Side-chain changes in an antibody Fv against leucyl/phenylalanyl-tRNA--protein transferase

The target was leucyl/phenylalanyl-tRNA--protein transferase (aat) from Deinococcus radiodurans.

Target sequence: MLAHMPAARTFLQHPDPLTREIAEGYAGGSFLMDNGDGLRWYGVPGRALVPLTEDAGLHVARRMRRELKHFRPSVDLAFDEVIAGCRGHLPGSPERDGEWISDELVEIYQHLHTTGLAHSFEVWQGDELAGGVLGLALGGAFIAESKFHRLTNGSKAALIHLAEHLDRQGFALLDAQIQNPHLATLGVYEVTDKEYRRLLRRALALDVEL

Starting Fv, with heavy (HC) and light (LC) chains each numbered sequentially: VH: QVQLQESGPGLVKPSQTLSLTCSFSGFSLSTEGVGVGWIRQPSGKGLEWLAYIYWEDEKAYNPSLKSRLTISKDTSKNQVSLKITSVTAADTAVYFCARDLEYQFRGWPEFDYWGQGTLVTVSS VL: DIQMTQSTSSLSASVGDRVTITCRASQGISNYLSWYQQKPGKAVKLLIYKASFLQSGVPSRFSGSGSGTDYTLTISSLQQEDFATYFCQQYYKSPYTFGQGTKLEIK

The two are predicted to dock like this:
């Protein structure tokens, strides 16, 4: 029975209550943060989405395309290090004021990793972890929770490699939640909350794996 | 310590090109996540964002002014430059540069360090 | 564009007073709001980010609060060096717009 369920339904019906609760929140279009007053569910009227391909609008400058060759991608090889990097706790990572990944949220991500909902996407230069993305894979939607670099361009390379990997795997959504000016230079765009929930529902029906 | 300082011509005639330079220290524009932006303030009025430039040379411009703006950087000199073509009296303002940090998703302070500003007057 | 409105352009107050400065957004901005302090001839200083987080090196008498469209900067006990102009800015949606400013003057 469980072996034939789409990945999203696996988590929405998961026997672990925490995994099920978190999956339900994200499937409804919310996301978790701890902005200093405990864990809370957030929503935004304009949701930021990363195009998966250059044809869909992902902007990758020619110089950056050459630099991508120096970054080797991987999945789930360094989960704890990626979390630490996203908190500014690795050498070479910038200090992070106003960090929203609290100790409690770290424990939640670690738990969700054991049940298969939370993942890390890494990029390497040689044996060095250069950067990464922490996120949740829920059906054909990848919710990118946070990112970091240790080496210059490691974070940008991780996001671009992730988009291309998700495309090859048949994902429909790469969700960055909140827009900013630098993300906009990559072709990140906003949709309304209503349109996001429509796109998410369709993505959740896909049977794909990270 | 992080410092930024603007320099400009003080006085520019209408229809000419205004050129501004931001010189900074205490950080490098070669570091991932780092950007520098330009903001202006007409006397007694609100602030207006003009342009950003990031470490990998990606740029963003205020759409209402984009056709007249050019931002560039010289990473080895720790400088960012802004040019505004075809100036009019409406371009009279104090011009600021400021550092922008974009390390992660879901928000970071927009401008954590600013220069003192430089006054530019457009007058015939 | 998201319009930021500071309805009070000028406030008079005395040293020791509690001062409140307000900022309203034309739509919800999910606490992506900063407060800045501007003094003539000096660099603009970031005070508060994410609506309520105190920037490093800023005195604890400054605090921020609010949600949705309505945000507040509070100075709990005004000091001589706090007479300045205060701006809010949203960084929720480009173009990142500023309030018009509130000038805090000696009574």
């Amino acid at each position: 029975m469980l072996a034939h369920m789409p990945a999203a339904r696996t988590f929405l019906q998961h026997p672990d209550p925490l995994t099920r609760e978190i999956a339900e929140g994200y499937a409804g279009g919310s996301f978790l943060m701890d902005n200093g007053d405990g864990l809370r569910w957030y929503g935004v009227p304009g949701r930021a989405l990363v195009p998966l391909t250059e044809d869909a609008g992902l902007h990758v400058a020619r110089r950056m395309r050459r630099e991508l060759k120096h970054f080797r991608p991987s999945v789930d090889l360094a989960f704890d290090e990626v979390i630490a990097g996203c908190r500014g706790h690795l050498p070479g990572s910038p200090e992070r004021d106003g960090e929203w990944i609290s100790d409690e949220l770290v424990e939640i991500y670690q738990h969700l990793h054991t049940t298969g909902l939370a993942h890390s996407f890494e990029v390497w230069q040689g044996d060095e972890l250069a950067g990464g993305v922490l996120g949740l894979a829920l059906g054909g939607a990848f919710i990118a929770e946070s990112k970091f670099h240790r080496l210059t361009n490691g974070s940008k390379a991780a996001l671009i490699h992730l988009a291309e990997h998700l495309d090859r795997q048949g994902f429909a959504l790469l969700d960055a939640q909140i827009q900013n000016p630098h993300l906009a230079t990559l072709g990140v765009y906003e949709v309304t909350d209503k349109e996001y929930r429509r796109l998410l529902r369709r993505a959740l029906a896909l049977d794909v794996e990270l | 310590q992080v410092q930024l300082q603007e320099s400009g011509p003080g006085l520019v005639k209408p229809s000419q090109t205004l050129s501004l330079t931001c010189s900074f220290s205490g950080f490098s524009l070669s570091t991932e996540g780092v950007g520098v932006g330009w903001i202006r303030q007409p006397s007694g009025k609100g602030l207006e964002w003009l342009a950003y430039i990031y470490w990998e040379d990606e740029k963003a411009y205020n759409p209402s002014l984009k056709s007249r703006l050019t931002i560039s950087k010289d990473t080895s000199k720790n400088q960012v430059s802004l040019k505004i073509t075809s100036v009019t009296a409406a371009d009279t303002a104090v011009y600021f540069c400021a550092r922008d940090l974009e390390y992660q998703f879901r928000g970071w302070p927009e401008f954590d360090y600013w220069g003192q500003g430089t006054l530019v007057t457009v007058s015939s | 564009d998201i319009q930021m409105t500071q309805s009070t352009s000028s406030l008079s107050a005395s040293v020791g007073d509690r001062v409140t400065i307000t900022c309203r957004a034309s739509q919800g901005i999910s606490n992506y709001l900063s407060w800045y302090q501007q003094k003539p001839g000096k660099a603009v200083k970031l005070l508060i980010y994410k609506a309520s987080f105190l920037q490093s090196g800023v005195p604890s008498r400054f605090s921020g609060s609010g949600s949705g469209t309505d945000y507040t900067l509070t100075i709990s006990s005004l000091q001589q060096e706090d007479f300045a102009t205060y701006f809010c800015q949203q960084y929720y949606k480009s173009p990142y717009t500023f309030g018009q400013g509130t000038k805090l003057e000696i009574k």

All structures and changes in binding described here came from computation, not experiment.

1. The first variant combined HC p.Phe105His + LC p.Phe53Tyr. HC Phe105, in CDR-H3, had nestled among target Ala144, Ser146, Lys147, Leu159, Ala176 and Leu183, while LC Phe53, in CDR-L2, had rested on target Asn35 and Gly98. With both mutations, the binder was expected to bind far less tightly, and the starting design remained the incumbent. Neither new residue could be placed reliably, so contacts could not explain the loss or divide it between the mutations.

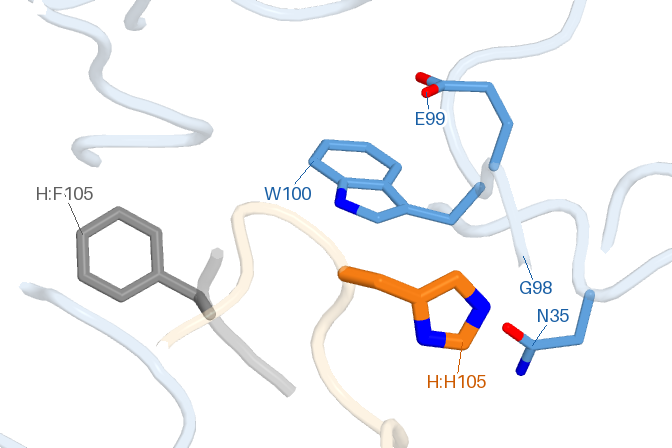
HC p.Phe105His, with the old binder overlaid on the new pose, showing the old side chain in gray, the new one in orange and target Asn35, Gly98, Glu99 and Trp100 in blue. Each close-up shows one of several predicted models, with close polar atoms joined by dashes; the discussion ignores those that don't recur across predictions.

2. HC p.Phe105Ile changed only the ring in that largely nonpolar pocket. The predicted affinity, set against the incumbent, came out behind. Isoleucine still touched target Ala144 through Lys147 and Ala176, but missed Leu159 and Leu183, and the binder shifted. Hydrophobicity alone was apparently insufficient without the reach of the ring.

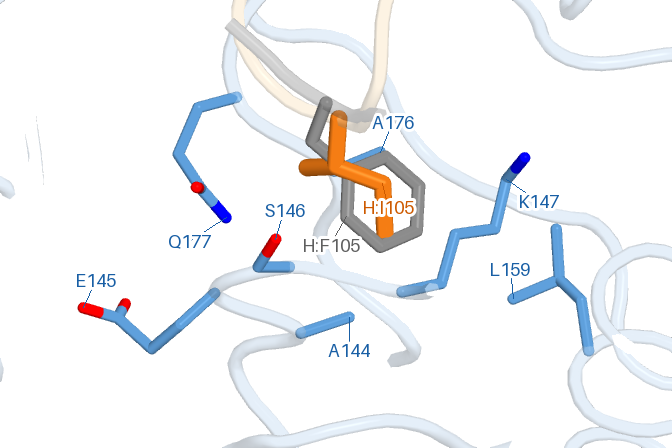
HC p.Phe105Ile beside target Ala144 through Lys147, Leu159 and Ala176.

3. Next came HC p.Ala60Ser + HC p.Gln104Asp. HC Ala60, in CDR-H2, had made no lasting target contact, while HC Gln104, in CDR-H3, had hydrogen-bonded to target Arg96 and Ser146. This variant was predicted to be a better binder than the incumbent and replaced it. HC Asp104 formed a salt bridge with target Arg96 and hydrogen bonds to Trp100, Ser146 and the Lys147 backbone, whereas HC Ser60 found no steady partner. Pairing a carboxylate with arginine was the likely benefit, although neither mutation was tested alone.

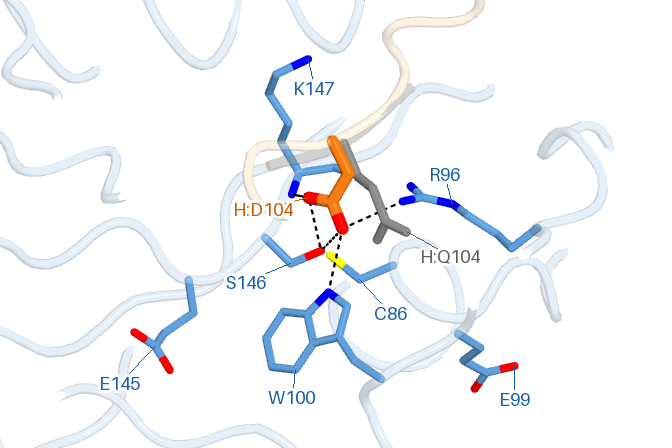
HC p.Gln104Asp among target Arg96, Trp100, Ser146 and Lys147.

4. HC p.Phe105Asn replaced the ring that reached target Leu159 and Leu183. With this mutation, the binder was expected to bind much less tightly than the incumbent. Asparagine hydrogen-bonded to target Gln177 and the backbones of Ala144 and Ala176, but touched neither leucine. The polar bonds probably could not repay the lost nonpolar packing, consistent with the milder setback from isoleucine.

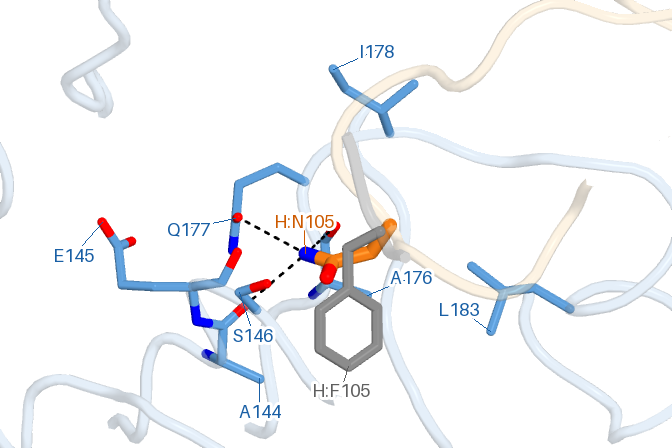
HC p.Phe105Asn with target Ala144, Ala176, Gln177 and Leu183.

5. LC p.Phe53Leu altered a ring that, in the incumbent, leaned only on target Asn35. The computed affinity came out about even, and the incumbent stayed. Leucine merely grazed target Asn35 and Gly98, suggesting that the aromatic contact had contributed little.

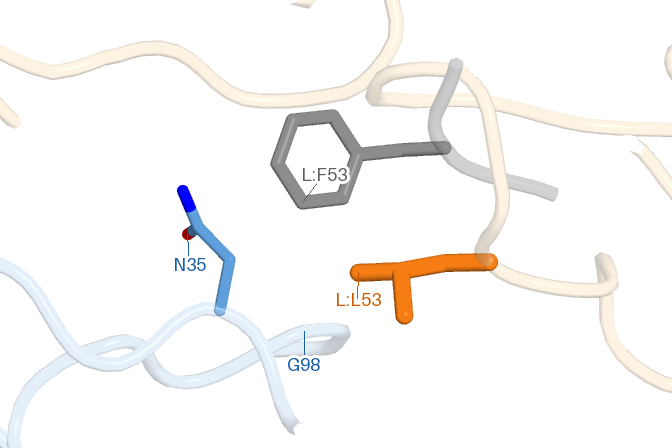
LC p.Phe53Leu near target Asn35 and Gly98.

6. LC p.Ser94Trp enlarged a CDR-L3 residue that had no persistent contact with the target. The variant was modelled as a better binder and became the incumbent. Tryptophan lay against target Gln179 and Pro181, and elsewhere HC Phe105 gained a backbone-to-backbone hydrogen bond with target Ile178. The broad indole probably helped by covering surface that serine could not reach.

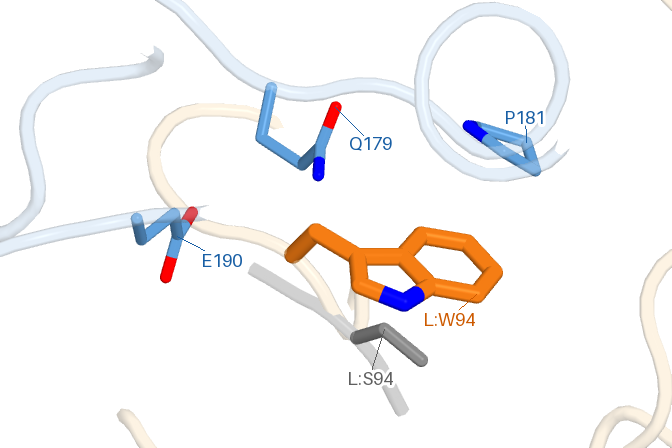
LC p.Ser94Trp with target Gln179, Pro181 and Glu190, the old binder overlaid on the new pose.

7. HC p.Arg106Glu reversed a charge in CDR-H3. The arginine had packed against target Phe31, Met33, Trp100 and Gln177, formed a salt bridge with Glu145, and hydrogen-bonded to Gln177 and the Leu32 backbone. With glutamate, the binder was expected to bind far less tightly, and the incumbent stood. No dependable pose emerged, so repulsion from target Glu145 and lost packing were only plausible explanations.

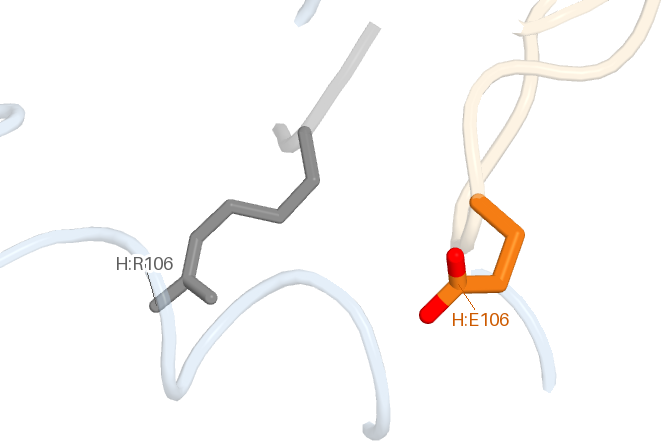
HC p.Arg106Glu, with the old binder overlaid on the new pose and no target residue near enough to draw.

8. HC p.Arg106Tyr exchanged the same arginine, the partner of target Glu145, for a neutral aromatic residue. Its predicted affinity fell behind the incumbent's. Tyrosine retained packing against target Phe31, Met33 and Trp100 and hydrogen-bonded to Glu145 and Gln177, but lacked the salt bridge and the bond to Leu32. Bulk and a hydroxyl seemed to replace only part of what the positively charged side chain supplied.

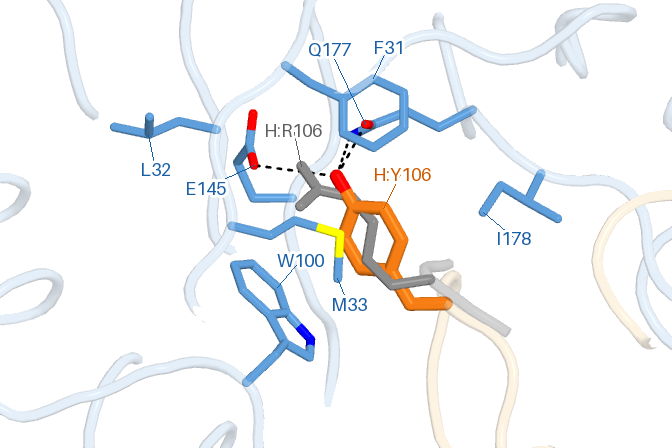
HC p.Arg106Tyr among target Phe31, Leu32, Met33, Trp100, Glu145 and Gln177.

9. HC p.Glu32Leu changed a CDR-H1 residue that had touched target His149 and accepted hydrogen bonds from the backbone of Asn153 through Lys156. The variant was predicted to be a far worse binder than the incumbent. Leucine lay against target His149, Arg150 and Leu151 and made none of those bonds. The carboxylate had probably capped the exposed backbone amides at the start of a helix, which a hydrocarbon could not do.

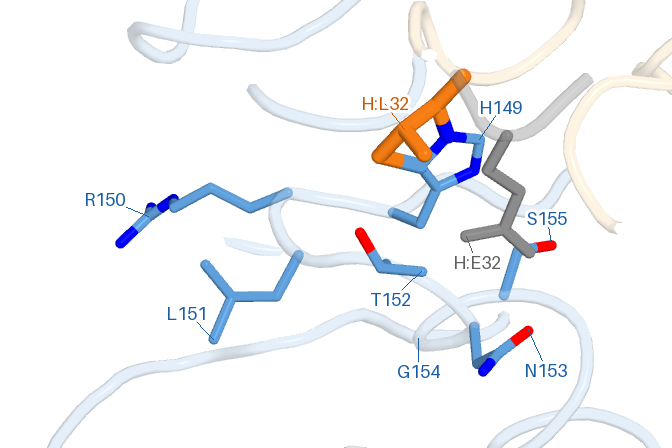
HC p.Glu32Leu beside target His149 through Ser155.

10. LC p.Phe53Met put a flexible side chain in place of the ring on target Asn35. With methionine, the binder was expected to bind about as tightly, and the incumbent was retained. The new residue only brushed target Asn35, again suggesting that nonpolar packing mattered little here.

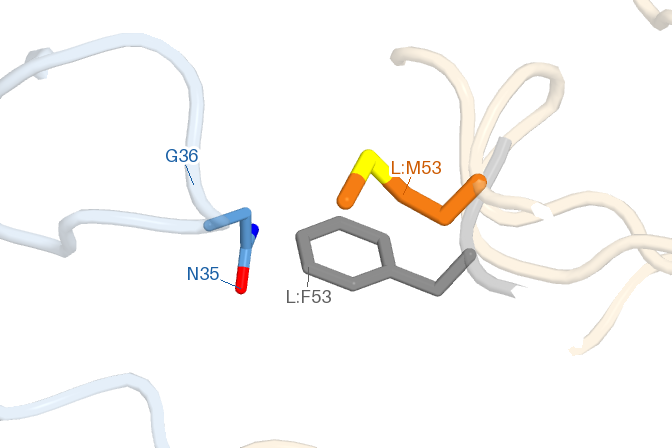
LC p.Phe53Met near target Asn35 and Gly36.

11. LC p.Phe53Lys replaced the same ring, still resting on target Asn35, with a charged side chain. The computed affinity came out slightly ahead, making this variant the incumbent. Lysine donated a hydrogen bond to the backbone of target Asn35. That polar contact plausibly suited the loop a little better than phenylalanine, leucine or methionine had.

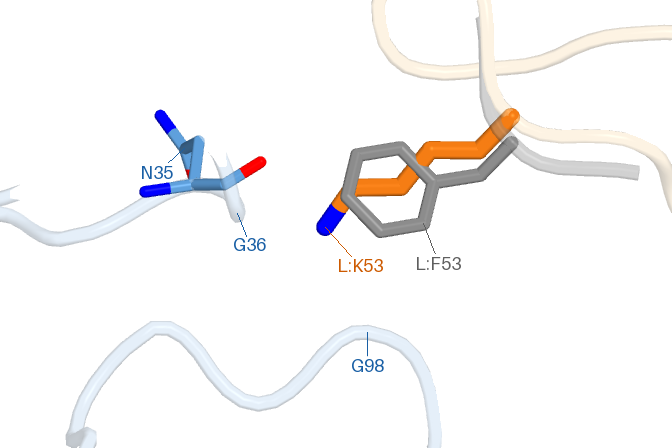
LC p.Phe53Lys near target Asn35, Gly36 and Gly98.

12. LC p.Lys53Thr shortened the residue bonded to the target Asn35 backbone. The variant was predicted to be about as good a binder as the incumbent, which stayed. Threonine made only glancing contact with target Glu99, while LC Lys50 gained a salt bridge to that glutamate. Either the new pairing compensated, or the original hydrogen bond had been worth little.

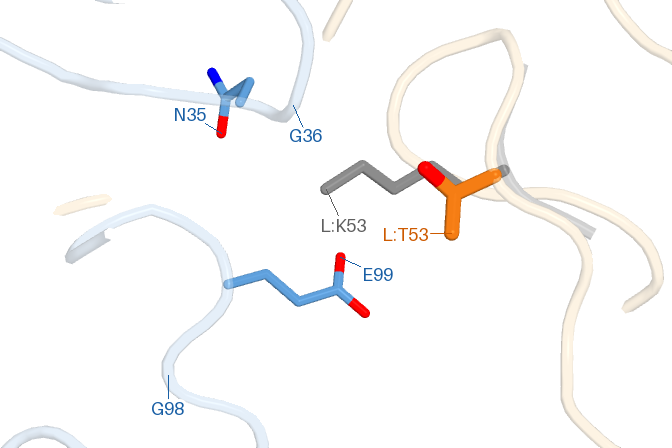
LC p.Lys53Thr with target Asn35, Gly36, Gly98 and Glu99.

13. HC p.Glu32His + LC p.Lys50Asn changed the glutamate bonded to the backbone of target Asn153 through Lys156, along with a CDR-L2 lysine that had packed against and hydrogen-bonded to target Asn35. With this pair, the binder was expected to bind far less tightly than the incumbent. HC His32 hydrogen-bonded to target His149 and Ser155, but of the original backbone bonds kept only that to Asn153. LC Asn50 still bonded to target Asn35. A disrupted helix cap would fit the result for HC p.Glu32Leu, although the two mutations were not separated.

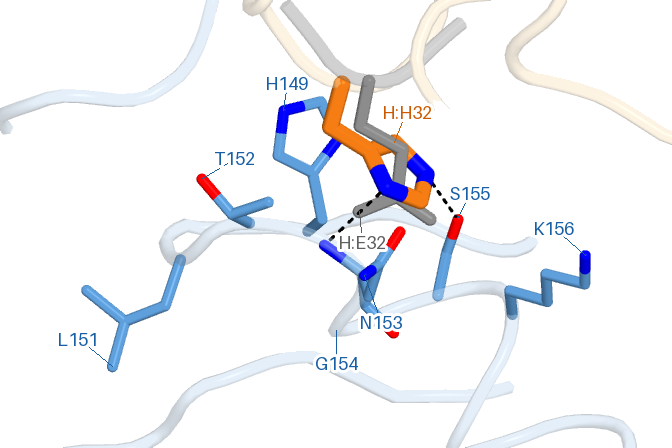
HC p.Glu32His beside target His149 and Leu151 through Lys156.

14. LC p.Tyr92Met + LC p.Lys93His altered neighbours in CDR-L3. The tyrosine had covered target Val44 and Pro45 and bonded to the Gly43 backbone, while the lysine had touched target Pro45 and formed a salt bridge with Glu190. The predicted affinity came out roughly even with the incumbent's, and neither mutation was kept. LC Met92 preserved the packing, and LC His93 hydrogen-bonded to target Glu190, suggesting that this patch tolerated approximate substitutes.

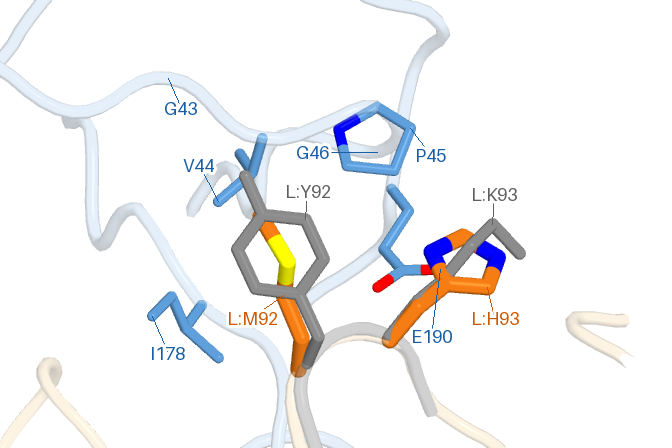
LC p.Tyr92Met + LC p.Lys93His with target Gly43, Val44, Pro45 and Glu190.

The best design overall was variant 11, carrying HC p.Ala60Ser + HC p.Gln104Asp + LC p.Phe53Lys + LC p.Ser94Trp. It was predicted to bind far better than the start, and its interface was modelled with confidence.

Final sequence: VH: QVQLQESGPGLVKPSQTLSLTCSFSGFSLSTEGVGVGWIRQPSGKGLEWLAYIYWEDEKSYNPSLKSRLTISKDTSKNQVSLKITSVTAADTAVYFCARDLEYDFRGWPEFDYWGQGTLVTVSS VL: DIQMTQSTSSLSASVGDRVTITCRASQGISNYLSWYQQKPGKAVKLLIYKASKLQSGVPSRFSGSGSGTDYTLTISSLQQEDFATYFCQQYYKWPYTFGQGTKLEIK

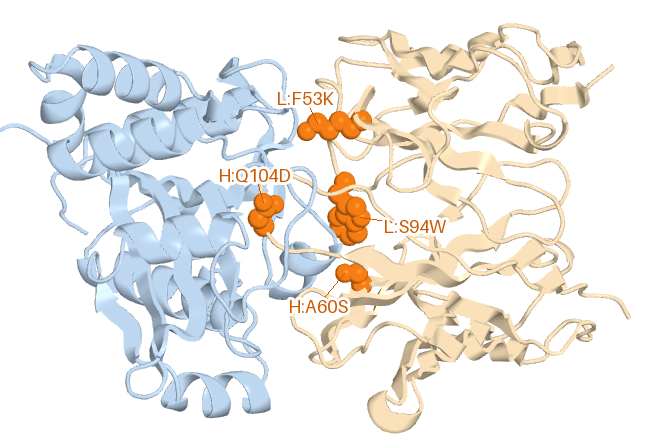
The whole final complex, with the target in pale blue, the binder in pale orange and side chains differing from the start as orange spheres.

For this target, the predictions favored three heavy-chain anchors: a large nonpolar ring at HC 105 reaching target Leu159 and Leu183, arginine at HC 106 pairing with target Glu145, and glutamate at HC 32 meeting the backbone of target Asn153 through Lys156. They also favored tryptophan at LC 94 over target Gln179 and Pro181, and aspartate at HC 104 beside target Arg96, though the latter was only tested together with HC Ser60. LC 53 was permissive, with a slight preference for lysine over phenylalanine, and LC 92 and 93 tolerated the one pair of replacements tried. The changes to avoid, by these predictions, were a smaller or more polar residue at HC 105, a neutral or acidic one at HC 106, and loss of the carboxylate at HC 32.